Student: Which surface does this minibinder cover on its target, a cyanobacterial RNA 2',3'-cyclic phosphodiesterase?
Target: MRLFVGIFPSASMQKQLYQKADDWCGKLKTKVRLIPPPLLHLTLKFIGNVEKRRMEEVKRAFLAGVGRFSSISFQTQQIMLFPSPSQPRLVAVAIQDNPQLDSAFQFFDSAFTDFGVKSDKRPFRPHITVARSRYWQRETIQPSFFSLIEPITSISLVQSQLTPHGSVYTILESIPVDI
Starting binder: SYDEAFEKIIAESDNPEFVEEYREDPEARKAFIYLYENGVDPDEIAEGLSPEDLKEMSEEDLQKLAKNLLER

Tutor: It covers strands and loops bearing the target's R2, R33, R89, R122 and R132, along with the nonpolar F46, L162 and P164. All structures and effects here come from computation, not measurement. Each variant is compared with its parent, the best design so far.

Student: How does L65F change binding?

Tutor: It boosts predicted binding greatly, and this variant becomes the parent. Both side chains lie against the target's L162, T163 and P164, but the larger ring probably fills that patch better. The binder's Y36 and V40 also gain backbone hydrogen bonds to target R134.

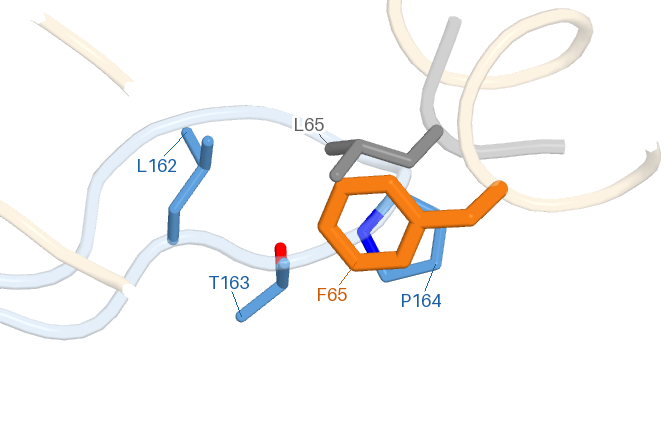
L65F beside target L162, T163 and P164, with the old side chain gray, the new one orange and target residues blue. In every panel, a dashed line is a polar contact in that particular model; a bond that most other predictions lack is treated as absent in the text.

Student: Should F65I bind worse than the parent?

Tutor: Yes, far worse in the prediction. Isoleucine reaches the same target residues but, like leucine, does less well, suggesting that a broad ring matters beyond simple greasiness.

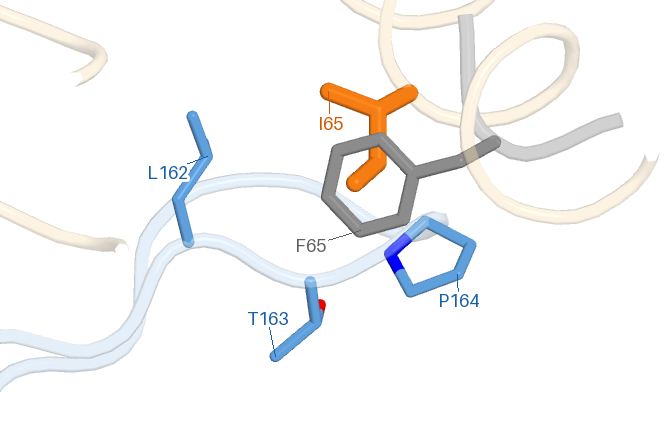
F65I with target L162, T163 and P164.

Student: Does N15W tend to improve or spoil binding?

Tutor: It is predicted to do neither, so N15 stays. This loop residue gives up a hydrogen bond to target R122, and tryptophan only grazes R122 and D120. That bond seems dispensable.

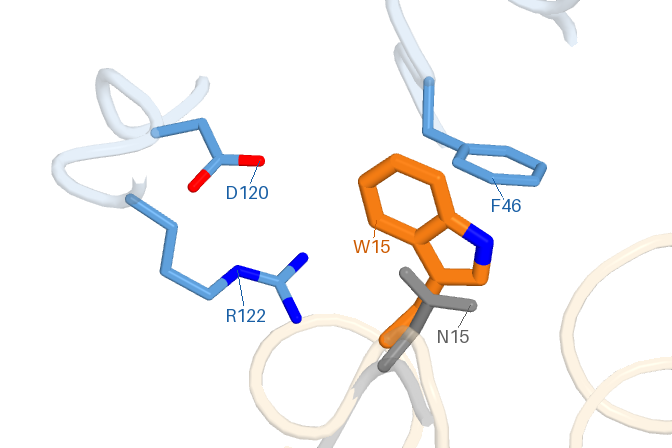
N15W near target D120 and R122.

Student: Is E47A a downgrade?

Tutor: Yes, a predicted downgrade. The binder's E47 rests against target F46 and Y169 and hydrogen-bonds to S160 and Y169. Alanine keeps only the backbone bond to S160, so the side chain's contacts probably matter.

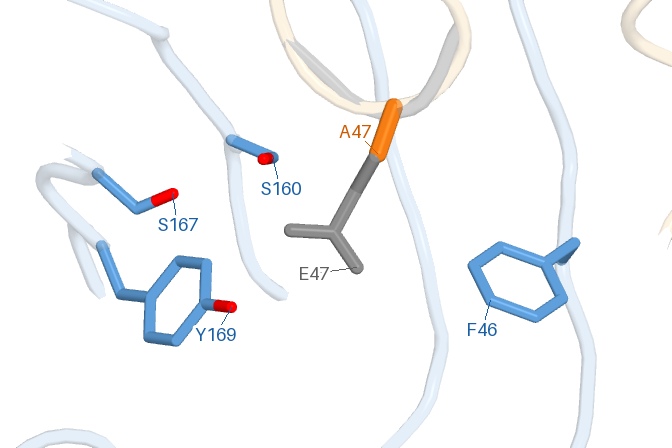
E47A with target F46, S160 and Y169.

Student: Could E21Y cost the binder some grip?

Tutor: Yes, the modelled grip loosens sharply. The helical glutamate forms a salt bridge with target R2, whereas tyrosine leans on target N49 and hydrogen-bonds there. A neutral contact seems a poor substitute for the charge pair.

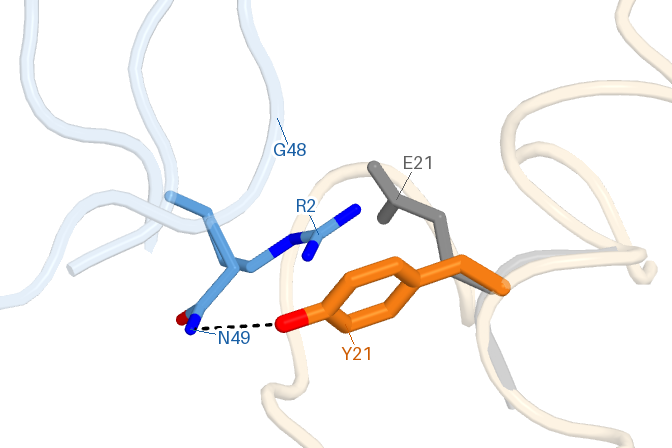
E21Y with target R2 and N49.

Student: What does G48Y do to binding?

Tutor: It erodes predicted binding severely. The binder's G48 makes a backbone-to-backbone hydrogen bond with target L162. Such a close approach may leave no room for a ring, though the variant's placement is too uncertain to describe its contacts.

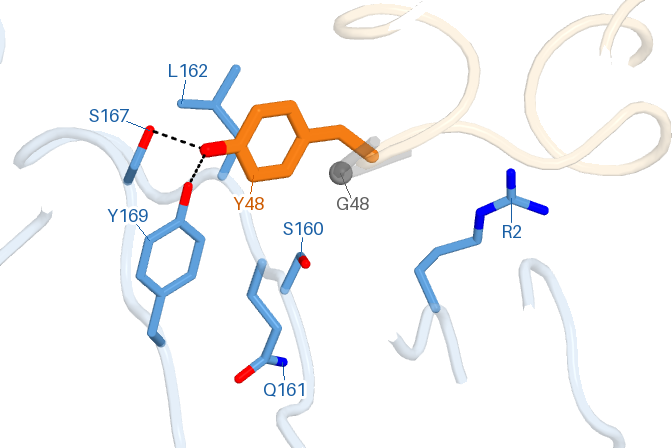
G48Y near target S160, Q161 and L162.

Student: Would D41Y bind less well than the parent?

Tutor: Yes, it is expected to be weaker. The loop aspartate pairs with target R132. Tyrosine touches the target's R89, R132 and R134, but probably cannot make up for the missing negative charge among these arginines.

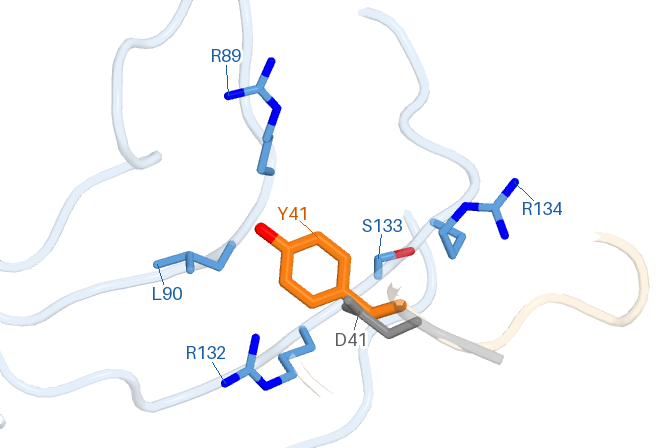
D41Y among target R89, R132 and R134.

Student: Does I45L help or hurt?

Tutor: Neither, by the prediction, and I45 is retained. Both of these similar side chains only brush target L162, so little changes at the interface.

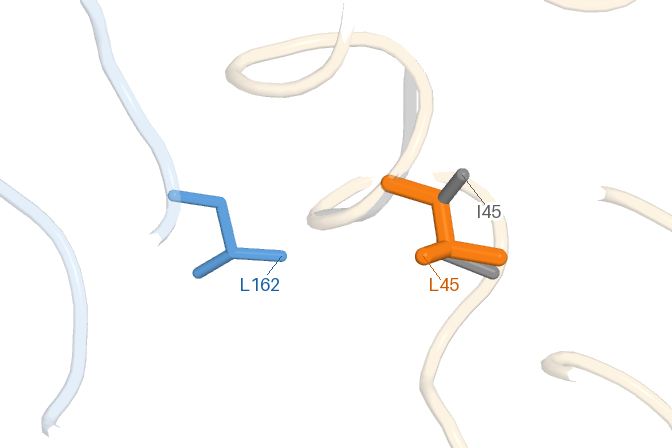
I45L near target L162.

Student: Should E47R count as a step down?

Tutor: Yes, a computed step down. Arginine keeps the F46 contact and backbone bond to S160 on the target, and finds hydrogen bonds to its H41 and T43. However, it loses Y169 and brings positive charge near target R132. Since alanine also suffers, the loss of glutamate's own contacts is a likely shared cause.

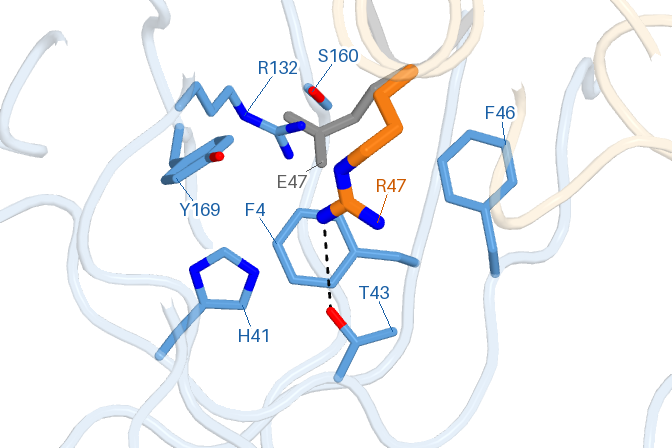
E47R with target H41, T43, F46, R132 and Y169.

Student: Might G39L loosen the hold?

Tutor: No, the predicted hold stays about the same, and the parent is kept. The loop glycine's backbone bond to target R134 gives way to a leucine contact with target Y135, perhaps an even trade.

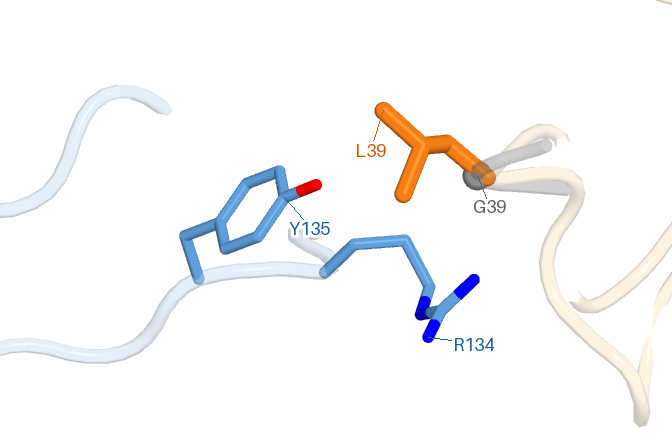
G39L with target R134 and Y135.

Student: How does D14E affect binding?

Tutor: It strengthens predicted binding, and this variant becomes the parent. Aspartate in this loop pairs with target R89. The longer glutamate instead forms a salt bridge with target R122 and touches F82, while keeping its backbone bond to R122. The extra reach probably places the charge better.

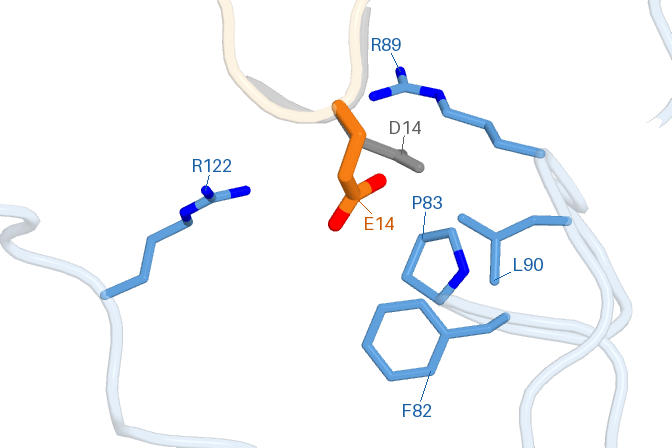
D14E with target F82, R89 and R122.

Student: Should E12G bind worse than this parent?

Tutor: Yes, worse in the model. Glycine makes a backbone bond to target R89, but the salt bridge to target R134 goes, as does the one between binder E14 and target R122. Those losses likely contribute, and glycine may also unsettle the first helix.

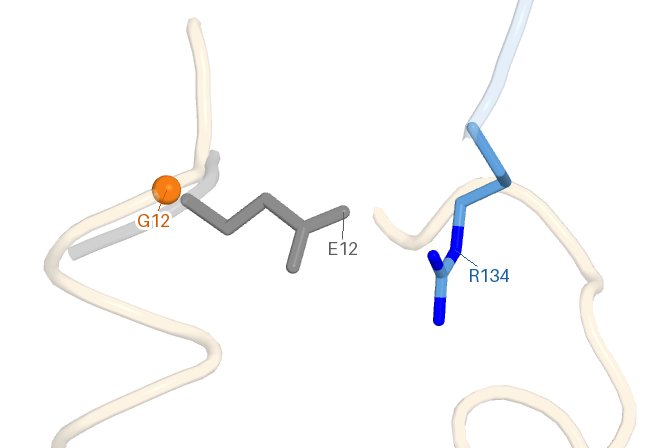
E12G beside target R134.

Student: Does S13E improve binding or spoil it?

Tutor: It is predicted to spoil it badly. Glutamate gains a salt bridge with target R89, yet the backbone bonds from binder S13 and A11 to that arginine disappear, along with E12's pairing with target R134. The larger side chain may displace a well-seated loop.

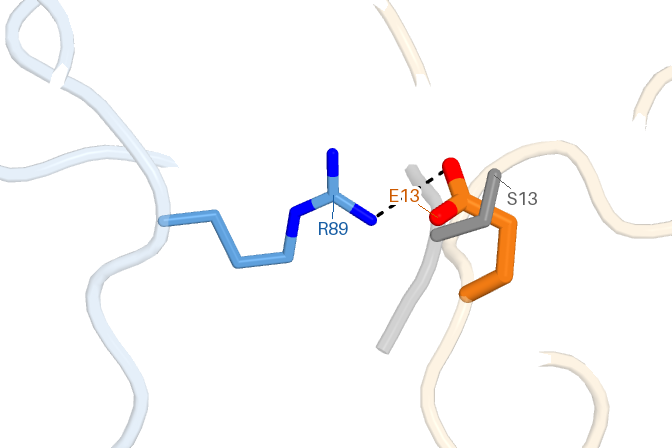
S13E beside target R89.

Student: Is E17K a downgrade from the parent?

Tutor: Yes, it is computed to be one. The binder's E17, in the second helix, only skims target K118 and S119. Lysine hydrogen-bonds to the K118 backbone but approaches target K45, where like charges may repel.

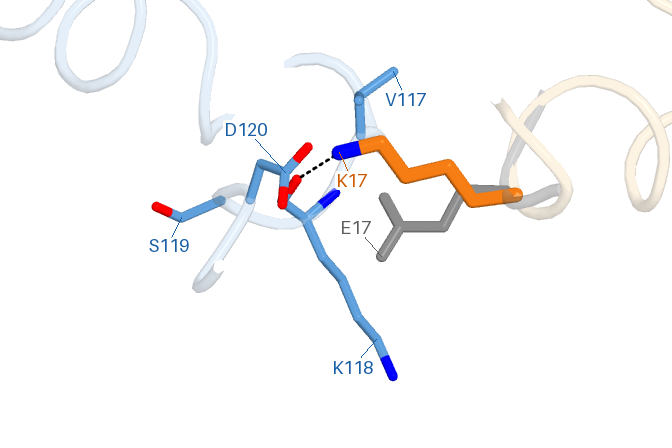
E17K near target K118, S119 and D120.

Student: Could S50M weaken the grip?

Tutor: Yes, the predicted grip weakens greatly. The small loop serine sits against target R2. Methionine also reaches the target's M1 and N49, but binder Y22 loses its hydrogen bond to R2, so the bulk may disturb the arrangement around that arginine.

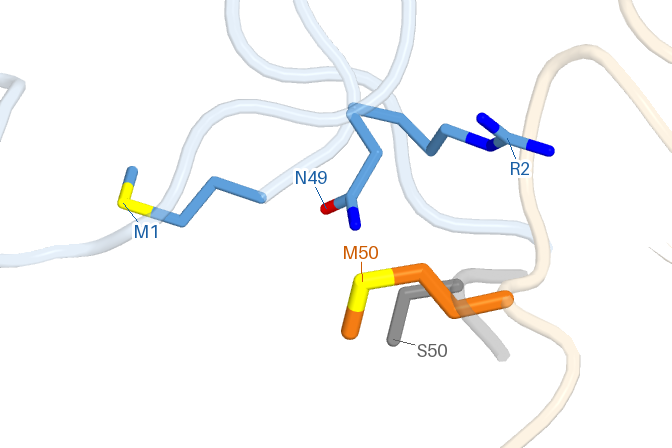
S50M with target M1, R2 and N49.

Student: What is the effect of E17R?

Tutor: It reduces predicted binding. Where glutamate makes little contact, arginine bonds to the target's K118 backbone and forms a salt bridge with D120. Like lysine, though, it nears target K45, and binder G39 and D41 lose contact with target R134. Positive charge here seems to cost more than it brings.

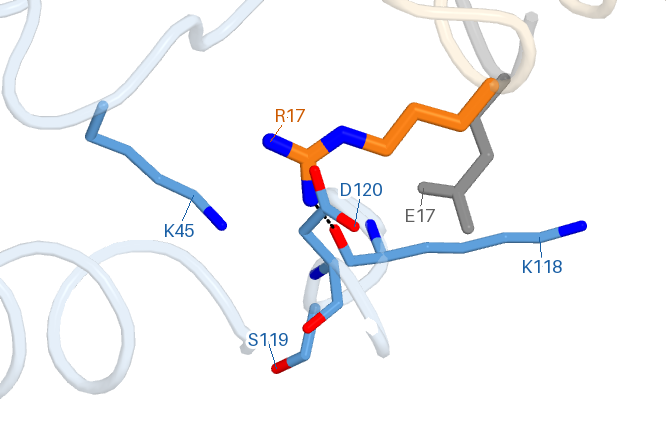
E17R with target K45, K118 and D120.

Student: Which design comes out best overall?

Tutor: The one carrying L65F+D14E, predicted to bind far better than the start, with a confidently modelled interface.
Final binder: SYDEAFEKIIAESENPEFVEEYREDPEARKAFIYLYENGVDPDEIAEGLSPEDLKEMSEEDLQKFAKNLLER

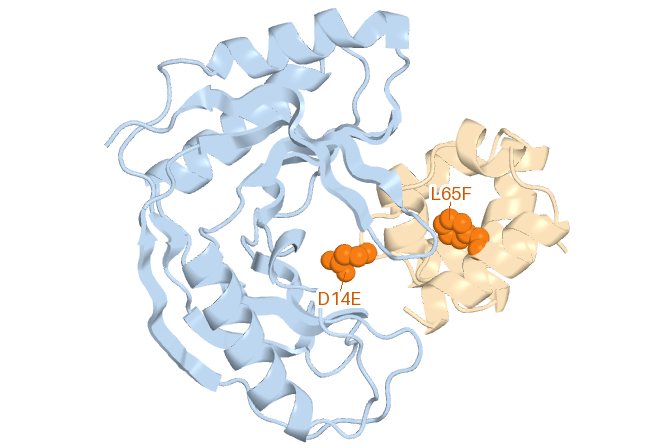
The final complex, with the target pale blue, the binder pale orange and the side chains of L65F+D14E as orange spheres.

Student: What does this target want from a binder?

Tutor: The predictions favor phenylalanine at binder position 65, against the target's L162, T163 and P164. They also favor acids facing the target's arginines: E12 with R134, E14 with R122, E21 with R2 and D41 with R132. Binder E47 suits the site formed by target F46, S160 and Y169.

Small residues are favored at binder S13, G48 and S50, where the bulkier replacements are predicted to do great harm, while positions 15, 39 and 45 tolerate the edits tried. Avoid positive charge at binder positions 17 and 47, and avoid trading salt bridges for tyrosine contacts. On this surface, a new contact is often outweighed by the ones it appears to disturb.